Researcher: The target is a DUF2513 domain-containing protein from Enterobacterales, possibly just one domain of it. The site spans helices, strands and loops, and the binder is an antibody Fv.

Target: MKPDYDIIRKLLGVFLESKRTFITIDDIIKGTDSGIIDEDFLFHFLLIVENGLISNKNLTCNSPEDVGLTFGLNGNIIKFQVPVRLTQSGIDFANALNQKPVLEKVKKELAEAPFTFVKAAAAKIFSKILSDKLGID

Starting design: VH: EVQLVESGGGLVQPGGSLRLSCAASGFTFSSYFMHWVRQATGKGLEWVSGILTSGYRFYPDSVKGRFTISRENAKNSLYLQMNSLRAGDTAVYYCARRRLGEDVDYNSFDVWGQGTTVTVSS VL: DIQMTQSPSTLSASVGDRVTITCRASQSVDDYLAWYQQKPGKAPKLLIYKADTLESGVPSRFSGSGSGTEFTLTISSLQPDDFATYYCKQSYMADTFGQGTKVEIK

Predicted starting complex, target first:
């Protein structure tokens, strides 16, 4: 399974659309097309956790458990409620992916690129768009 | 038999500190999230702190920065360090085990200790 | 923060009565609601979790219903052992107890 940046944009977008600073894993799941923890959700949620895009009230996320997901003794998925926020890098990436030109370029040209490269590239593309709009260097 | 036994309560002056302990037995302590709940005399229940198996700690605003929850899995023990105590912290403090869910953990407290009393008075 | 309001605060009833206690949340908590029973001088005891699911060992005369913002605990036929204080708790975001409902003998 490889990253789907439409799914990532939608997951991070739940935070941007919320009026609250903190939301829960249930809020994130409800913002998905399927509304359940399927393989697409699990894969992308773990990428978001691993890449430091979300955190808890302590401004930490060292494991999925710190943001409301753990695994039982049989390897089953267990969800639970933890207050979760976007980190600064999470906000920046979410805003970049919300730009249609950024998202389309990422999907078309960077589909096979490493996730960390895509994150950096998306930020640069968005920065150029902003610089052009505002007339700043 | 699943048991939780609190200790460490007592009388303390405002601004003082106290450390509560909770000894667990009859279950795999390291696999459970653990909590503290307090109850002032004649009042309702108030959640005070929680700790995940990862070590992530939860606090309401009323105690954040003053109370620290911790655990020692090797000793089957949960702790609450209470600093800068106020009269409003006077209560019975309960140790509570969080019920382990199959697919969803609903944060239900299925096992409670008998409580230990903390009195903050001049 | 999510506020939990129970009603009534006190309820007088006789053995055999049907008792209904209501809990209202200030915002939706989905089914992240539990009910606890507490007798004087004792620790609370879990009765119901997931709004409507009986904890093991709890008599079937207890039932829970509701979702979102409105929840009900029902005791179908009150027994002498049921005179206690009852608390709801939401756990959708943090943990917040209602103020309690005392069930007294009439």
């Amino acid at each position: 399974m490889k990253p789907d940046y439409d799914i990532i944009r939608k997951l991070l977008g739940v935070f941007l659309e919320s009026k609250r600073t903190f939301i829960t894993i249930d809020d994130i799941i409800k913002g998905t097309d399927s509304g359940i923890i399927d393989e697409d959700f699990l894969f992308h949620f773990l990428l978001i956790v691993e890449n430091g895009l979300i955190s808890n009230k302590n401004l930490t996320c060292n494991s999925p458990e710190d943001v409301g997901l753990t695994f039982g003794l049989n390897g089953n998925i267990i969800k639970f409620q933890v207050p979760v926020r976007l980190t600064q890098s999470g906000i920046d990436f979410a805003n970049a992916l919300n730009q249609k030109p950024v998202l389309e370029k990422v999907k078309k040209e960077l589909a096979e690129a490493p996730f960390t490269f895509v994150k950096a590239a998306a930020a640069k593309i968005f920065s150029k768009i902003l610089s052009d709009k505002l007339g700043i260097d | 038999e699943v048991q939780l036994v609190e200790s460490g309560g007592g009388l303390v002056q405002p601004g003082g500190s106290l450390r509560l302990s909770c000894a667990a037995s009859g279950f795999t302590f390291s696999s459970y999230f653990m909590h503290w709940v307090r109850q002032a005399t004649g009042k309702g229940l108030e959640w005070v702190s929680g700790i995940l198996t990862s070590g992530y700690r939860f606090y309401p605003d009323s105690v954040k920065g003053r109370f620290t929850i911790s655990r020692e899995n090797a000793k089957n023990s949960l702790y609450l360090q209470m600093n800068s105590l106020r009269a409003g912290d006077t209560a019975v403090y309960y140790c509570a085990r969080r019920r382990l869910g199959e697919d969803v953990d609903y944060n239900s407290f299925d096992v409670w200790g008998q409580g230990t009393t903390v009195t903050v008075s001049s | 923060d999510i506020q939990m309001t129970q009603s009534p605060s006190t309820l007088s009833a006789s053995v055999g009565d049907r008792v209904t206690i209501t809990c209202r949340a200030s915002q939706s908590v989905d089914d992240y609601l539990a009910w606890y029973q507490q007798k004087p001088g004792k620790a609370p005891k879990l009765l119901i979790y997931k709004a409507d699911t009986l904890e093991s060992g709890v008599p079937s005369r207890f039932s829970g219903s509701g979702s979102g913002t409105e929840f009900t605990l029902t005791i179908s036929s009150l027994q002498p052992d049921d005179f206690a204080t009852y608390y709801c708790k939401q756990s959708y975001m943090a943990d917040t107890f209602g103020q309690g409902t005392k069930v007294e003998i009439k």

Modeller: Structures and binding changes here are computational predictions, not observations. Numbering runs sequentially along each chain, and residues without a heavy-chain or light-chain label are the target's. Each mutant is built on and compared with the incumbent, the best design so far.

Researcher: What does heavy-chain S54T+R98V+N107Y do?

Modeller: Heavy-chain S54 hydrogen-bonds to E65 and D66, heavy-chain R98 grazes F80, and heavy-chain N107 has no lasting contact. Predicted binding is much weaker. The mutant has no reliable placement, so contacts cannot identify the cause.

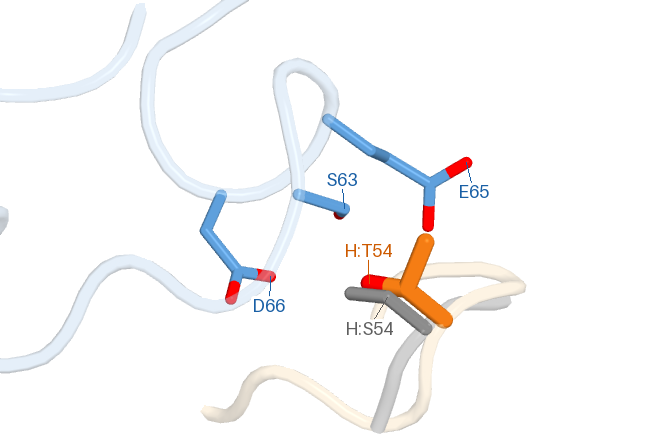
Heavy-chain S54T overlaid near E65 and D66, with old side chains gray, new ones orange and target residues blue. These views use one predicted model apiece and draw its polar contacts as dashes; the text goes by what most predictions agree on, which may be fewer bonds.

Researcher: And heavy-chain F58L + light-chain A94D?

Modeller: Heavy-chain F58 rests against V82 and P83, while light-chain A94 makes no steady contact. The pair is predicted to improve binding and is carried forward. The leucine only brushes P83, but the aspartate forms a salt bridge with K57. That charge pairing plausibly outweighs the lost packing, though neither replacement is tested alone.

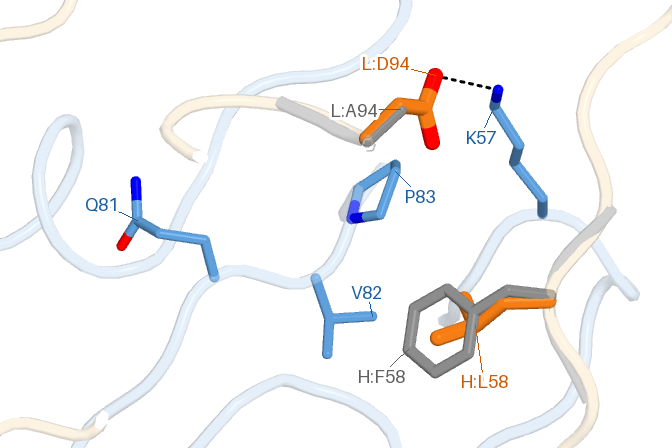
Heavy-chain F58L and light-chain A94D with K57, V82 and P83.

Researcher: What about heavy-chain T53M+S54T+L100Q?

Modeller: Heavy-chain T53 and S54 hydrogen-bond to E65, the serine also to D66; heavy-chain L100 has no regular partner. Predicted binding is stronger, and all three join the incumbent. The pose shifts: methionine packs on I78, threonine hydrogen-bonds to E65, and glutamine stays unengaged. Heavy-chain Y56 trades its hydrogen bond to K57's backbone for one to D66. The new hydrophobic contact may help, but credit belongs to the set.

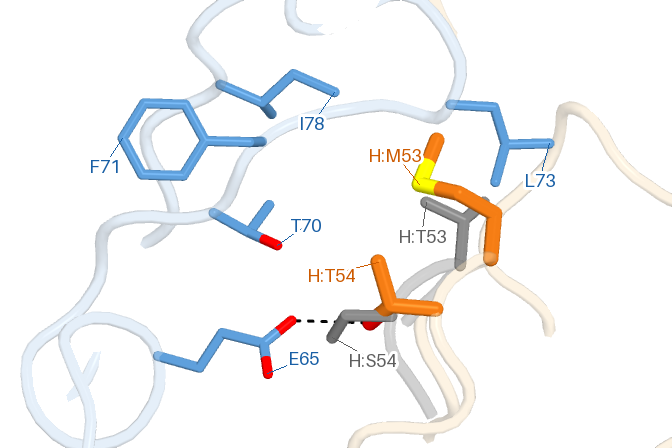
Heavy-chain T53M and S54T overlaid near E65, T70 and I78.

Researcher: How does heavy-chain Y56H + light-chain S28Y+Y32N fare?

Modeller: Heavy-chain Y56 lies against E65, D66 and F80, hydrogen-bonding to D66. Light-chain S28 bonds to R20 through its backbone, and light-chain Y32 packs on D26 and Q81, hydrogen-bonding to D26. This mutant is predicted to impair binding greatly. Histidine loses F80 and the D66 bond, the new tyrosine packs on R20, and asparagine holds only Q81. The shorter side chains probably cannot bond to the aspartates.

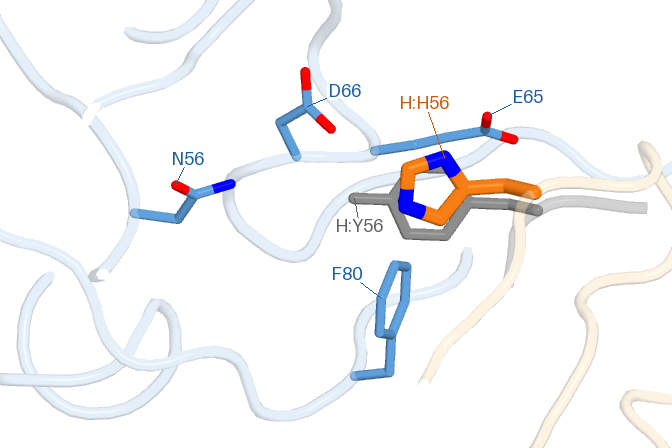
Heavy-chain Y56H among E65, D66 and F80.

Researcher: Take heavy-chain L52F + light-chain Y32F+Y92H.

Modeller: Heavy-chain L52 contacts E65, T70 and F80, and light-chain Y32 bonds to D26. Light-chain Y92 packs on T24 and D27, hydrogen-bonding to R20, D27 and, through its backbone, Q81. Predicted binding is far weaker. Heavy-chain F52 loses T70, light-chain F32 keeps its packing without the bond, and histidine retains only T24. The missing hydroxyls are a likely cost.

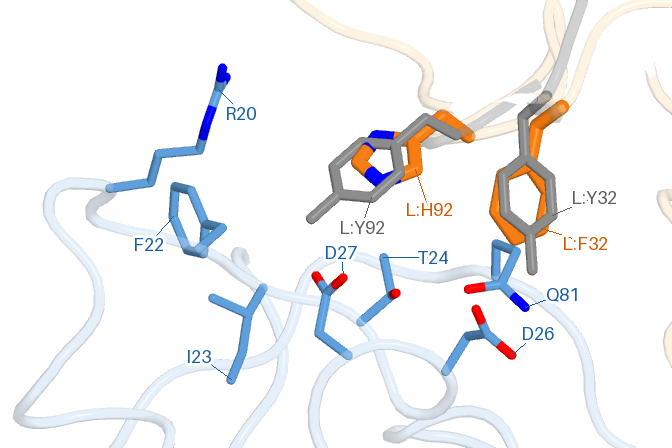
Light-chain Y32F and Y92H near T24, D26, D27 and Q81.

Researcher: What happens with heavy-chain M53G+R98N + light-chain M93D?

Modeller: Heavy-chain M53 touches I78, heavy-chain R98 skims F80, and light-chain M93 nestles against F22, I23 and P83. The combination is predicted to impair binding severely, leaving no trustworthy pose. Removing both methionines from nonpolar surfaces, and putting a charge at one, could explain it.

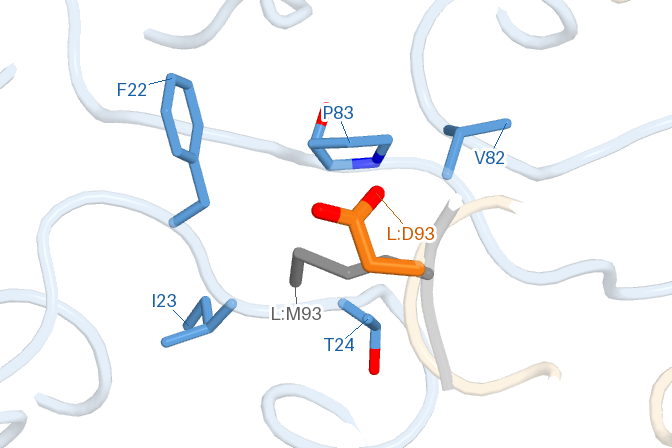
Light-chain M93D overlaid beside F22, I23 and P83.

Researcher: And heavy-chain Y56F + light-chain Y32T?

Modeller: These tyrosines hydrogen-bond to D66 and D26 respectively. Predicted binding comes out much weaker. Phenylalanine still packs on E65 and D66 but loses the bond and F80; threonine scarcely reaches Q81. Tyrosine's ring and hydroxyl may both matter, though the two losses cannot be separated.

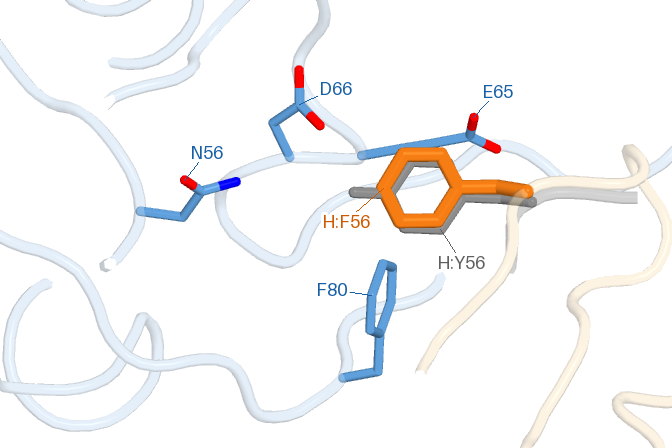
Heavy-chain Y56F with E65, D66 and F80.

Researcher: What about heavy-chain R98V alone?

Modeller: The arginine has only a glancing contact with F80. With this replacement predicted binding is stronger, so the incumbent takes it. Valine makes no steady target contact, leaving the gain unexplained by contacts. Since this and heavy-chain S54T both appear in improved designs, heavy-chain N107Y becomes the suspect in the first mutant, although the backgrounds differ.

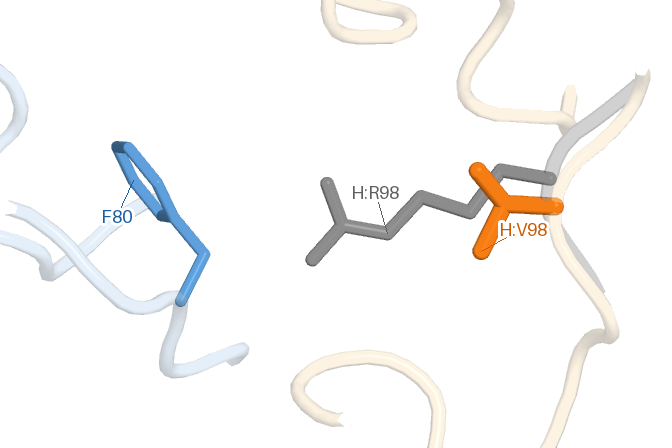
Heavy-chain R98V near F80.

Researcher: How about heavy-chain L52F + light-chain Y92I?

Modeller: Heavy-chain L52 sits on T70 and F80, while light-chain Y92 engages T24, D27 and Q81. Together the replacements are predicted to impair binding sharply. Phenylalanine keeps the leucine's partners, but isoleucine merely packs on Q81. Losing the D27 hydrogen bond seems the likelier cause, though the added heavy-chain bulk may contribute.

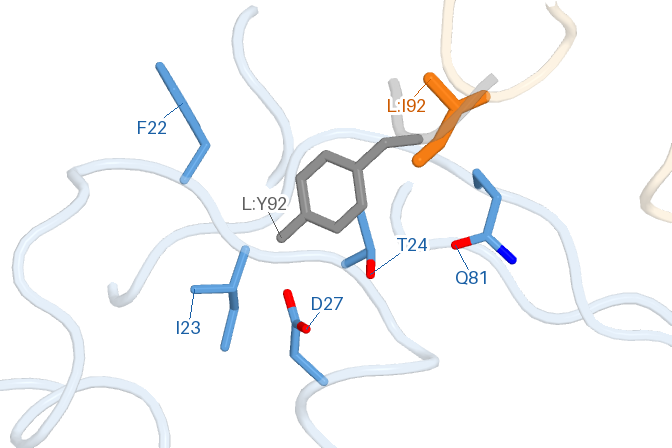
Light-chain Y92I near T24, D27 and Q81.

Researcher: What does heavy-chain Y56E do?

Modeller: The tyrosine covers E65, D66 and F80 and bonds to D66. Predicted binding is much weaker, and no dependable pose emerges. This single replacement shows the position matters, presumably because glutamate removes the ring and brings negative charge to an acidic patch.

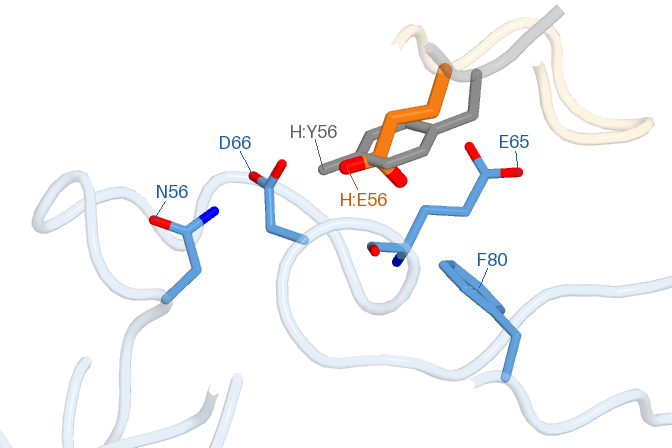
Heavy-chain Y56E overlaid beside E65, D66 and F80.

Researcher: Consider heavy-chain F33D + light-chain Y32L+Y92R.

Modeller: Heavy-chain F33 lightly touches I78 and F80, and the light-chain tyrosines bond to D26 and D27. The mutant is predicted to impair binding heavily and cannot be placed with confidence. Arginine might seem suited to D27, but this combination strips away three aromatic rings and puts a charge near hydrophobic residues, which may overwhelm any attraction.

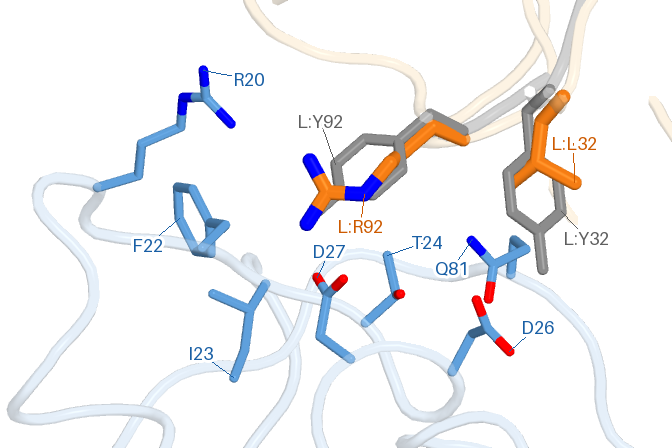
Light-chain Y32L and Y92R overlaid near D26, D27 and Q81.

Researcher: And light-chain Y32P+Y92L?

Modeller: Between them, these tyrosines engage T24, D26, D27 and Q81. Predicted binding is far weaker. The pose moves, with proline making no lasting contact and leucine settling on F80. Neither side chain can donate a hydrogen bond, which probably leaves the aspartates without anchors.

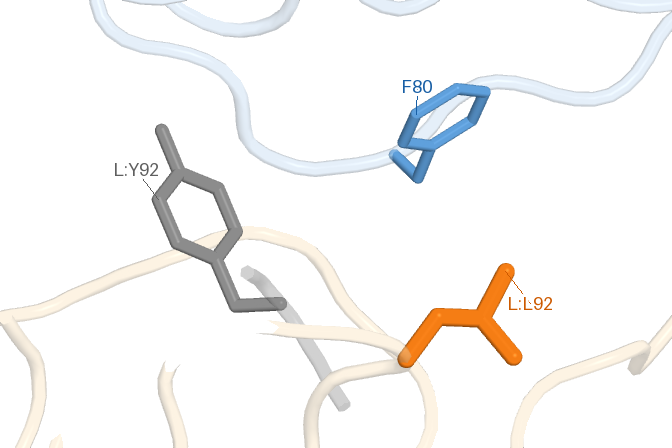
Light-chain Y92L overlaid near F80.

Researcher: What about heavy-chain T54D+L58F + light-chain M93Y?

Modeller: Heavy-chain T54 bonds to E65, heavy-chain L58 brushes F80 and V82, and light-chain M93 packs on F22, I23 and P83. This set is predicted to impair binding greatly. Aspartate finds hydrogen bonds to S63 and E65 but sits close to the negative charges of E65 and D66. Phenylalanine makes only light contact, and tyrosine keeps just P83. Repulsion and lost hydrophobic packing may both contribute.

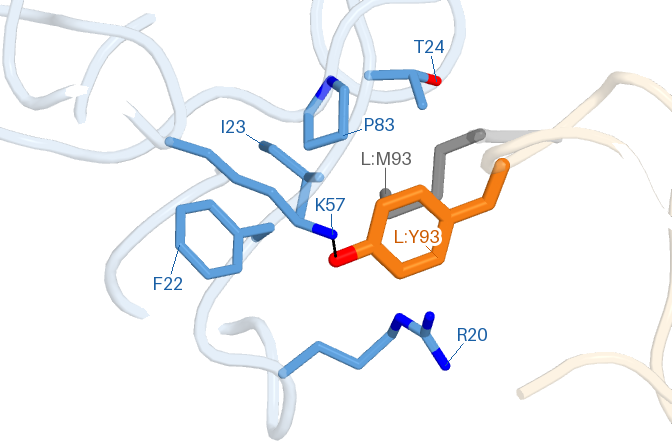
Light-chain M93Y near F22, I23 and P83.

Researcher: How does heavy-chain L52R fare?

Modeller: The leucine packs against T70 and F80. Predicted binding is weaker. Arginine keeps F80 but loses T70 and gains no salt bridge with nearby E65. A compact nonpolar side chain appears to fit better.

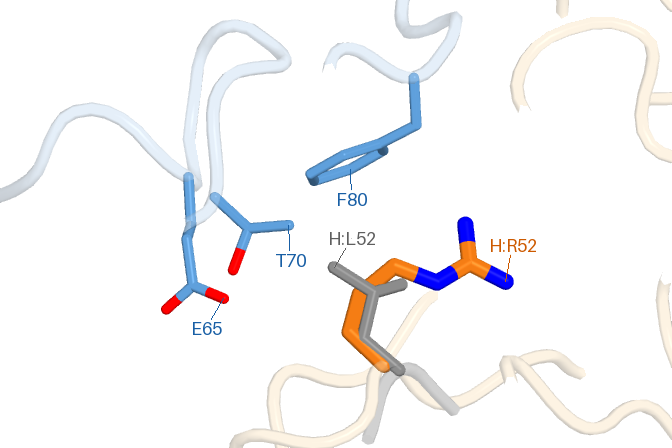
Heavy-chain L52R with E65, T70 and F80.

Researcher: And heavy-chain M53G+T54D?

Modeller: The methionine rests on I78 and the threonine bonds to E65. The pair is predicted to impair binding. Glycine has no steady contact, while aspartate bonds to T70 but faces E65's like charge. Lost packing, repulsion or both could be responsible.

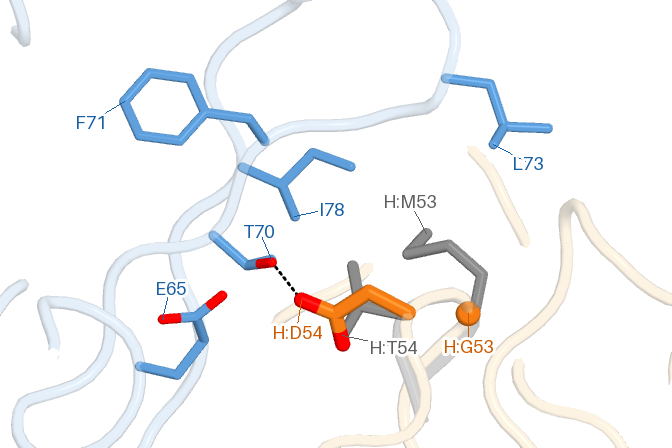
Heavy-chain M53G and T54D near E65, T70 and I78.

Researcher: Which design comes out best overall?

Modeller: The one carrying heavy-chain T53M+S54T+F58L+R98V+L100Q + light-chain A94D. Its predicted binding is much stronger than the starting design's, and its interface is modelled with confidence.

Final design: VH: EVQLVESGGGLVQPGGSLRLSCAASGFTFSSYFMHWVRQATGKGLEWVSGILMTGYRLYPDSVKGRFTISRENAKNSLYLQMNSLRAGDTAVYYCARVRQGEDVDYNSFDVWGQGTTVTVSS VL: DIQMTQSPSTLSASVGDRVTITCRASQSVDDYLAWYQQKPGKAPKLLIYKADTLESGVPSRFSGSGSGTEFTLTISSLQPDDFATYYCKQSYMDDTFGQGTKVEIK

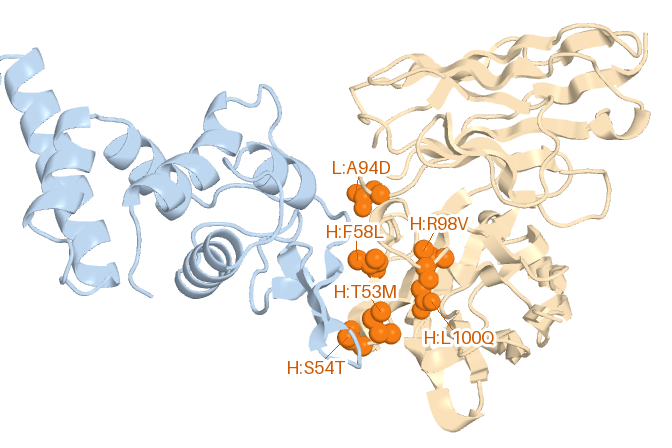
The final complex, target pale blue and binder pale orange, with side chains that differ from the start as orange spheres.

Researcher: What does this target want from a binder?

Modeller: The predictions favor tyrosines that both pack and hydrogen-bond to its aspartates: heavy-chain Y56 at D66, light-chain Y32 at D26 and light-chain Y92 at D27. They also favor nonpolar side chains, with heavy-chain L52 on T70 and F80, heavy-chain M53 on I78, and light-chain M93 on F22, I23 and P83. Neutral heavy-chain T54 suits E65, acidic light-chain D94 pairs with K57, and valine is preferred to arginine at heavy-chain 98. Only heavy-chain positions 52, 56 and 98 are tested singly, so the rest is inferred from combinations. The predictions argue against replacing those tyrosines, charging or removing the nonpolar contacts, and placing acids beside E65 and D66.